Designing a nanobody against a Tissierella recombinase

The surface our nanobody covers is mostly helical, with a short stretch of loop, and it mixes nonpolar side chains with charged ones. It belongs to a resolvase/invertase-type recombinase catalytic domain-containing protein from Tissierella, of which our sequence may be a single domain.

Target sequence: MQDIQRELNNLRSELNKAIIIIKERGKNKTIAERDYRVGLAKEILLLRSLGIPVITISDLCRGNEKIAELKMNRDIAETLYESNM

Starting nanobody: DVQLVESGGGLVQPGGSLRLSCAYSGSTEDVILVDWYRQAPGKERELVAGILPEEDSSADSTNYADSVKGRFTISRDSAKNTVYLQMNSLKPEDTAVYYCNALRLDEDDIDTYWGQGTQVTVSS

The two are predicted to dock like this:
Amino acid sequence: MQDIQRELNNLRSELNKAIIIIKERGKNKTIAERDYRVGLAKEILLLRSLGIPVITISDLCRGNEKIAELKMNRDIAETLYESNM
Amino acid sequence: DVQLVESGGGLVQPGGSLRLSCAYSGSTEDVILVDWYRQAPGKERELVAGILPEEDSSADSTNYADSVKGRFTISRDSAKNTVYLQMNSLKPEDTAVYYCNALRLDEDDIDTYWGQGTQVTVSS
């Protein structure tokens, strides 16, 4: 009885720790995804206001260091979230 | 795919007002930018106004062509997936077909979608 109770308490503690980590990594993934989407939209709208053709905009965004950093941050956050699942 | 339907165009006298609507539907969860363009006869399609995603908390969430600043206002009703263009103090030079454009981001693929356009005619 006490051995089973102790094991259940330990399992509950480990579950609570895992839930906290999943919530934190889920938050970080969501923030990184938002930052990438917003950053990309801002860059695209800027390029459009300069009259740059739509077909060229995609290539310019791929070569943009700021956008590349935001994409990398999203990929890292997603990997960290999925590795804890 | 995203579908776009513009409405609200028409004939108006100089100094008048019109409100255009762009309703977008379909795979809308990945739409990151919705803009208004216009094309006058014999001219290339040009950006009129753009509105950034709601997630952007910056003060500069909208962008306007210089020729329409102070006269046109872009806005969004996200519950209805609709973007509006309020056009005030209309001039003959604003005569054009107005198009709504949506950008969709699927992972790293950027897709663009255009509506059929709505005619705005400003004539005395």

All structures here are models, and every verdict on binding comes from calculation, with nothing measured. Numbering runs sequentially along each chain, without an antibody scheme. Substitutions are always in the nanobody, and each candidate is built from and compared with the best design so far, the template.

1. We begin with E55D+L105F+D108Q, and predicted binding is far weaker. In the template, E55 of CDR2 lies against the target's R34 and V38. In CDR3, L105 covers the target's Y36 and L40, while D108 hydrogen-bonds to Y36 and forms salt bridges with K71 and R74. Glutamine gives up that charge, which may matter, but the candidate has no reliable pose and we cannot separate the substitutions.

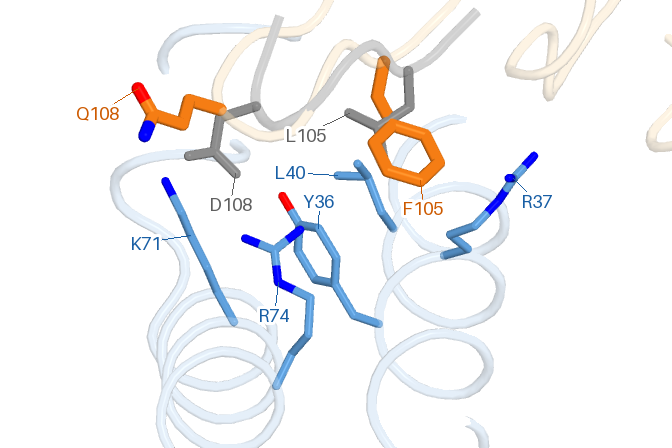
L105F and D108Q near Y36, L40, K71 and R74, with old side chains gray, new ones orange and target residues blue. Dashes in these pictures mark polar contacts in a single prediction; a bond that most other predictions lack is treated as absent in the text.

2. D35S, in CDR1, ranks higher. The aspartate's salt bridge with the target's R48 becomes a hydrogen bond from serine. A small neutral partner evidently serves this arginine here, although the contacts do not explain why it does better. This becomes the template.

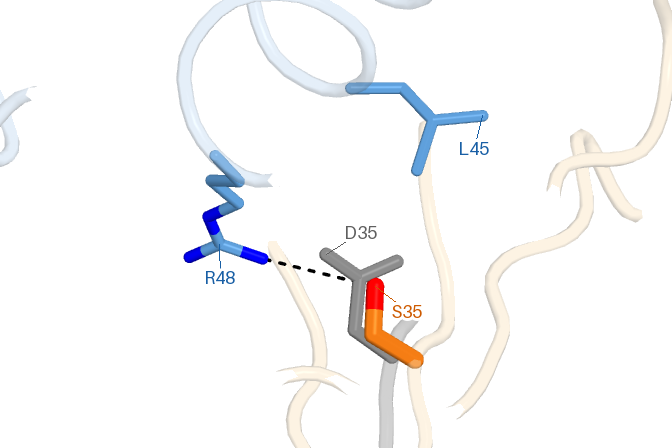
D35S beside the target's L45 and R48.

3. E29T+L103K+D109E ranks far lower, and the model cannot place it with confidence. In the template, E29 makes a backbone hydrogen bond with the target's R37, D109 grazes I57, and L103 rests against I44 and R48. Lysine would bring positive charge beside a nonpolar residue and an arginine, a plausible but unisolated cause.

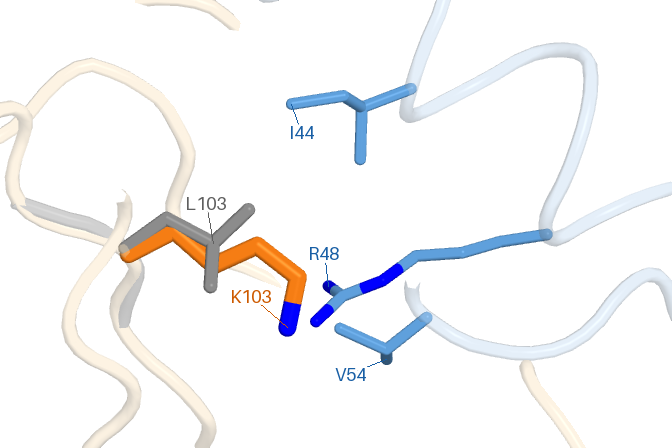
L103K laid onto the template's pose, with the target's I44, R48 and V54.

4. With I110L, in CDR3, predicted binding is about the same. The side chain trades the target's I57 for I44, while the nanobody's I32 loses touch with L40, and its Y37 and L103 with R48. This nonpolar patch seems to accept either isomer, and we keep the template.

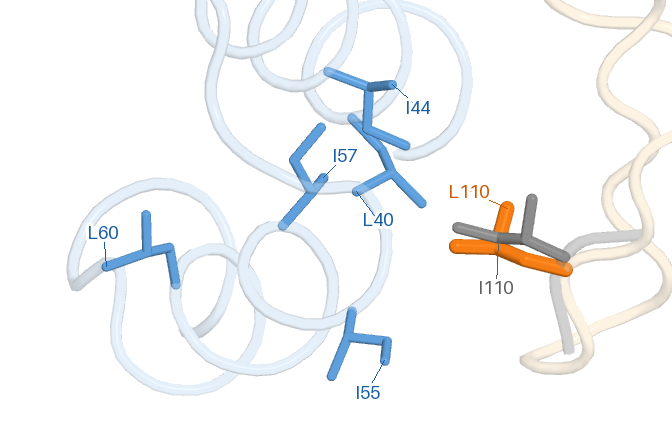
I110L among the target's L40, I44, I55, I57 and L60.

5. Predicted binding is weaker for I32L+L33A+I110V. V110 reaches the target's L40, I44 and I57, but in CDR1, L32 loses A41, and alanine cannot cover I44 and L45 as L33 did. The hydrogen bond from the nanobody's S35 to R48 also disappears. Thinner nonpolar packing probably outweighs the gains, including a backbone hydrogen bond from the nanobody's V31 to R37.

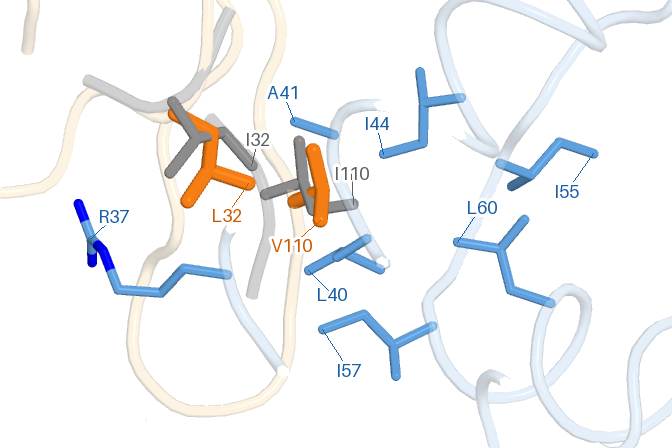
I32L and I110V with target residues including R37, L40, A41, I44 and I57.

6. L105Q on its own ranks lower. Leucine lies against the target's Y36, R37 and L40, whereas glutamine only skims Y36, L40 and R74. In this template, a polar amide appears to be a poor exchange for that hydrophobic cover.

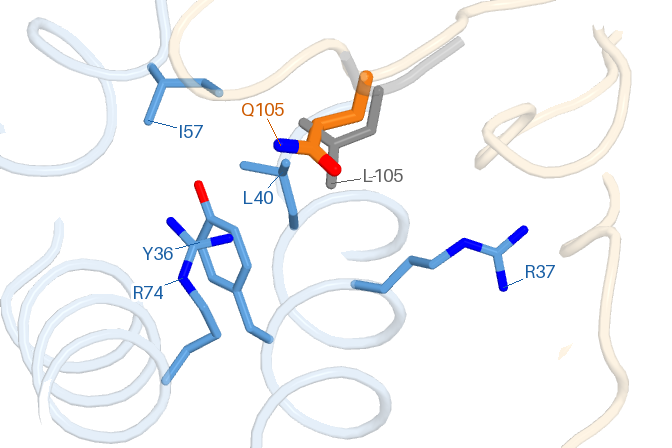
L105Q near the target's Y36, R37, L40 and R74.

7. For D108M+D109M+I110W, predicted binding is far weaker, and no dependable pose emerges. These changes strip two acids from CDR3, including the one paired with the target's K71 and R74, and put a bulky ring where I110 meets I57. Lost charge pairing or crowding could each be responsible.

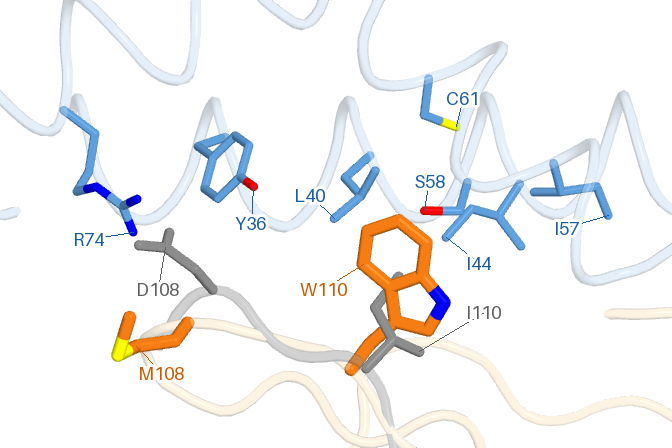
I110W and D108M with target residues including Y36, L40, I44, I57 and R74.

8. D30N+S58Y+L105Q ranks lower. Position 30 gives up its faint contact with the target's R37, while the new tyrosine in CDR2 finds V38 and K42. Q105 retains only L40, and the nanobody's E107 comes close to the like-charged E78 of the target. Since L105Q alone also hurts this template, it may account for the decline.

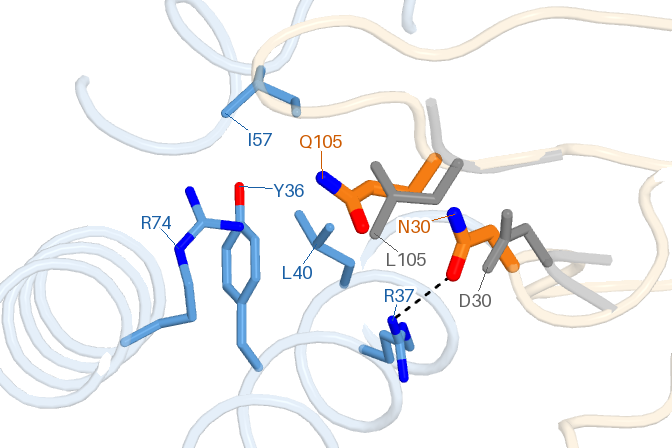
L105Q and D30N with the target's Y36, R37, L40, I57 and R74.

9. L33P+L103Y+D109A gives far weaker predicted binding, with no trustworthy placement. Both replaced leucines touch the target's I44 in the template, while D109 hardly meets the target. Proline constrains the backbone and tyrosine needs more room, so either might disrupt the packing around I44.

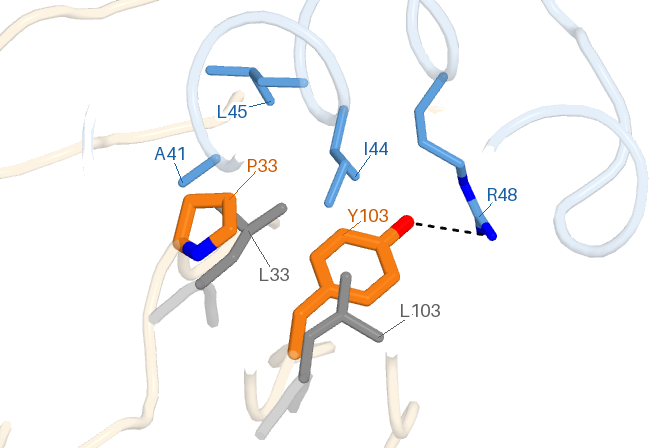
L103Y and L33P beside the target's A41, I44, L45 and R48.

10. G50D, in CDR2, leaves the ranking essentially unchanged. Glycine only brushes the target's L45, whereas aspartate lies against L45 and forms a salt bridge with R48. Other contacts shift both ways: the nanobody's L52 gains L45, for instance, while its I32 loses A41 and its Y37 loses R48. The gains and losses may cancel, and the template stays.

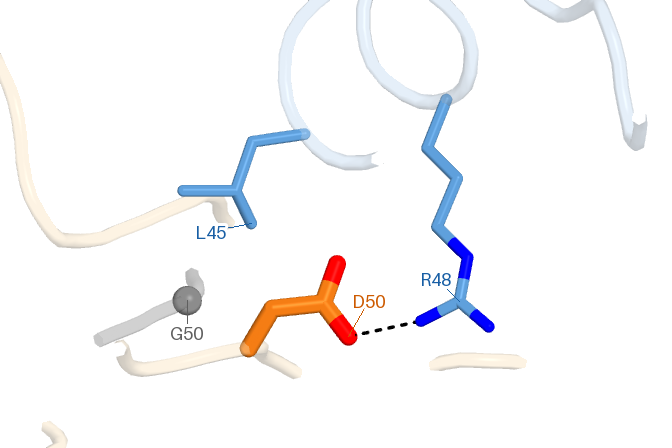
G50D next to the target's L45 and R48.

11. E29F+G50I+I110E ranks far lower and cannot be docked convincingly. The template has E29 in a backbone hydrogen bond with the target's R37, G50 near L45, and I110 against I57. Putting a carboxylate in that last, nonpolar setting could be costly, though the added bulk at 29 and 50 is also suspect.

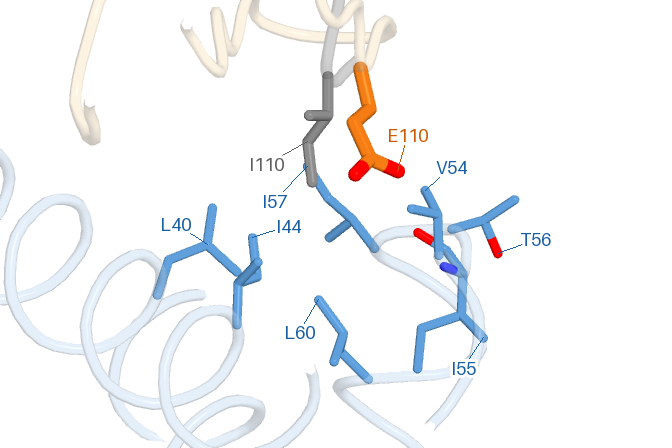
I110E laid onto the template's pose, with target residues including L40, I44, I57 and L60.

12. With E29S+L52D+E54G, predicted binding is weaker. S29 lacks the backbone hydrogen bond to the target's R37, and G54 only grazes that arginine. D52 forms a salt bridge with R37 and keeps A41, but leaves K42. The nanobody's I32 also loses A41, and its E55 loses V38. The new charge pair apparently does not repay the losses.

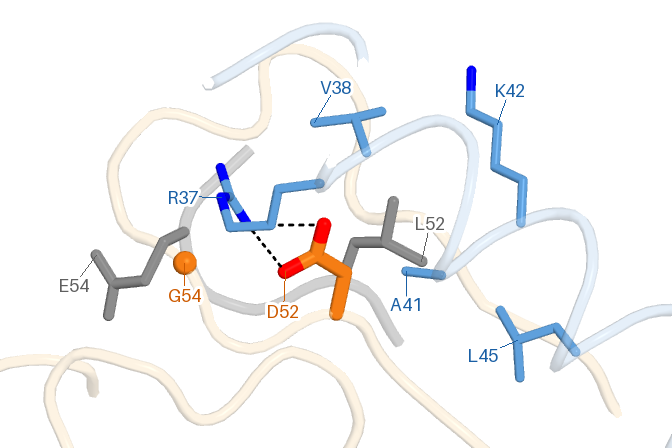
L52D and E54G near the target's R37, V38, A41 and K42.

13. D30E+E55R+D108L ranks far lower, without a credible pose. D30 has only a glancing contact with the target's R37. E55R reverses a charge beside the target's V38, on a helix rich in basic residues, and D108L removes the partner of K71 and R74. Both changes plausibly spoil the charge match.

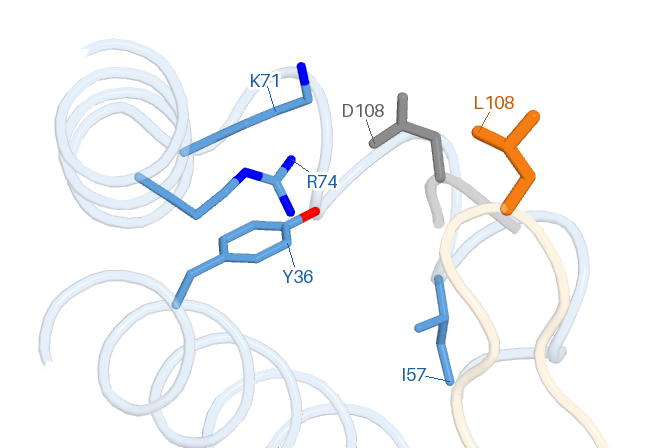
D108L with the target's Y36, I57, K71 and R74.

14. Predicted binding is far weaker for I32L+L33A+L105Q, whose placement is uncertain. Together, the original side chains cover the target from Y36 and R37 through L40 and A41 to I44 and L45. Each substitution has already appeared in a lower-ranking candidate, and their costs may add up.

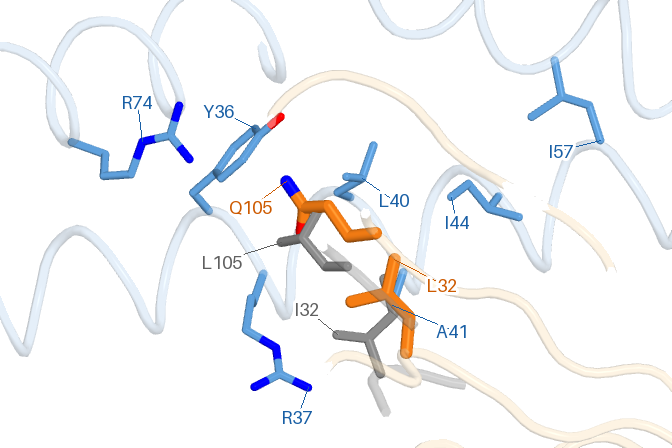
I32L and L105Q with target residues including Y36, R37, L40, A41 and I44.

15. S35D+L103V+E107R ranks higher. D35 restores the salt bridge with the target's R48, and the smaller V103 keeps I44 while leaving R48. Where E107 only skimmed the target's R74, arginine pairs with D75 and E78, despite lying near R74's like charge. The nanobody's D56 also gains a salt bridge with K42. Because serine beat aspartate at 35 earlier, the other substitutions are likelier sources of the gain, though neither is isolated. All three pass into the template.

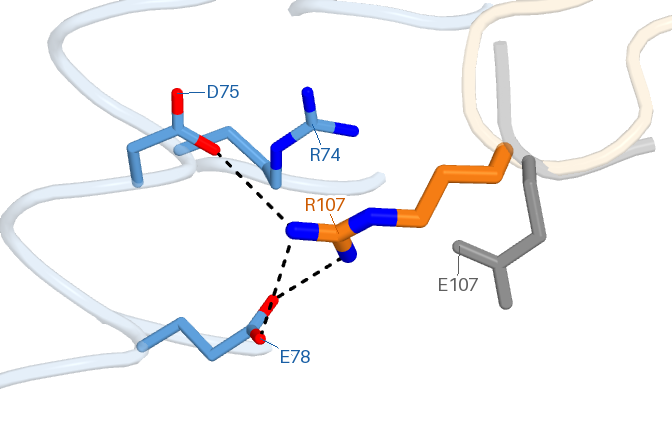
E107R beside the target's R74, D75 and E78.

16. D56G+D108S+T112A has little effect on predicted binding. G56 loses the target's V38 and K42, and A112 leaves V54. S108 replaces the bonds to Y36, K71 and R74 with a hydrogen bond to R74. Meanwhile, the nanobody's E55 gains a salt bridge with R34 and contact with V38, perhaps compensating. So an acid at 108 is not indispensable here, but the template stands.

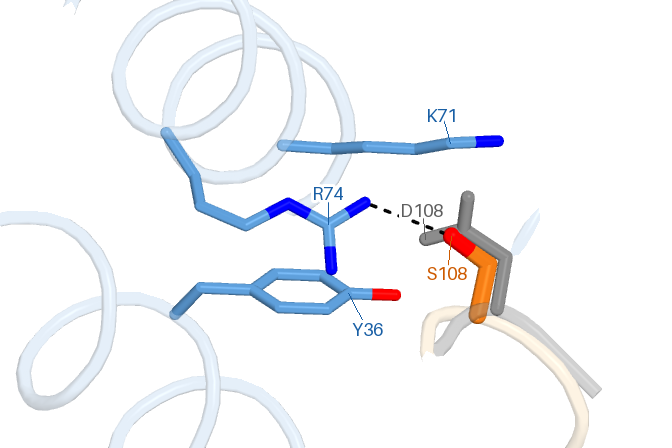
D108S near the target's Y36, K71 and R74.

17. With L52G+L105Q+T112D, predicted binding is stronger. D112, in CDR3, exchanges contact with the target's V54 for a salt bridge with R48. G52 gives up leucine's packing along A41, K42 and L45, but the nanobody's P53 now meets V38, and its S58 and D60 engage K42, suggesting that CDR2 resettles. Q105 keeps only L40. L105Q hurt an earlier template, so it may be tolerated here without helping. The whole set is carried forward.

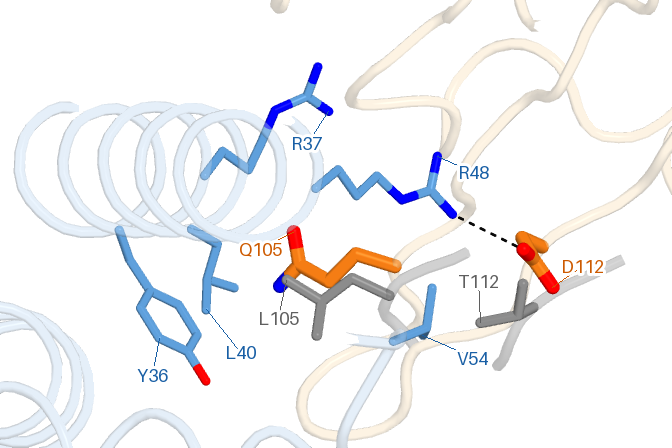
L105Q and T112D with the target's Y36, R37, L40, R48 and V54.

18. D111E ranks about level with the template. Neither acid makes a steady contact with the target from this CDR3 position, so lengthening the side chain probably changes little. It is not kept.

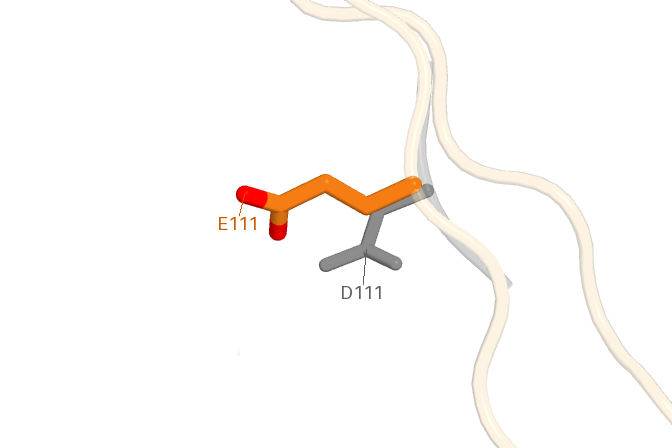
D111E, with no target residue close enough to be drawn.

The best design overall is candidate 17, which carries L52G+L103V+L105Q+E107R+T112D relative to the start, with position 35 back at aspartate. It ranks far higher than the starting nanobody, and its predicted interface is moderately confident.

Final nanobody: DVQLVESGGGLVQPGGSLRLSCAYSGSTEDVILVDWYRQAPGKERELVAGIGPEEDSSADSTNYADSVKGRFTISRDSAKNTVYLQMNSLKPEDTAVYYCNAVRQDRDDIDDYWGQGTQVTVSS

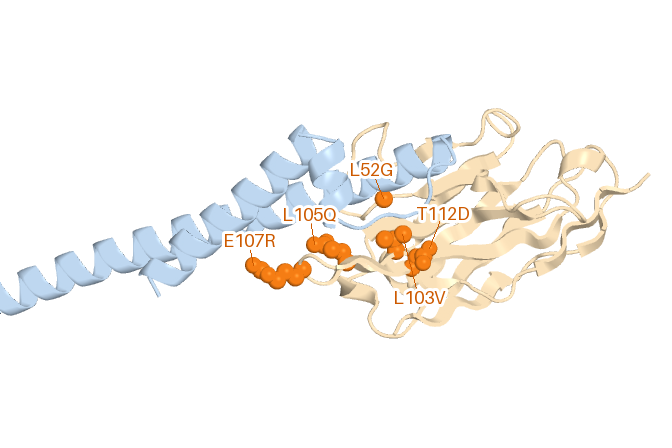
The whole final complex, with the target pale blue, the nanobody pale orange and side chains that differ from the start as orange spheres.

So what does this target want? The predictions favor a nonpolar center: the nanobody's I32, L33, P53, V103 and I110 against the target's V38, L40, A41, I44, L45 and I57. Modest aliphatic side chains suit it, with leucine or valine workable at 103 and either isoleucine or leucine at 110.

Around that center, they favor acidic and polar partners for the target's basic residues. The nanobody's D35, N101 and D112 attend R48, although serine also works at 35. Its E55 pairs with R37, its D56, S58 and D60 with K42, and its D108 with R74. The exception is position 107, where arginine reaches the target's acidic E78.

The predictions argue against shrinking L33, putting charged or aromatic residues at 103 or 110, and making 108 hydrophobic, though all of that evidence comes from combined substitutions. Glutamine at 105 is unfavorable alone and appears acceptable only alongside other changes. Finally, an added salt bridge does not guarantee stronger predicted binding, so check what the rest of the interface gives up to make it.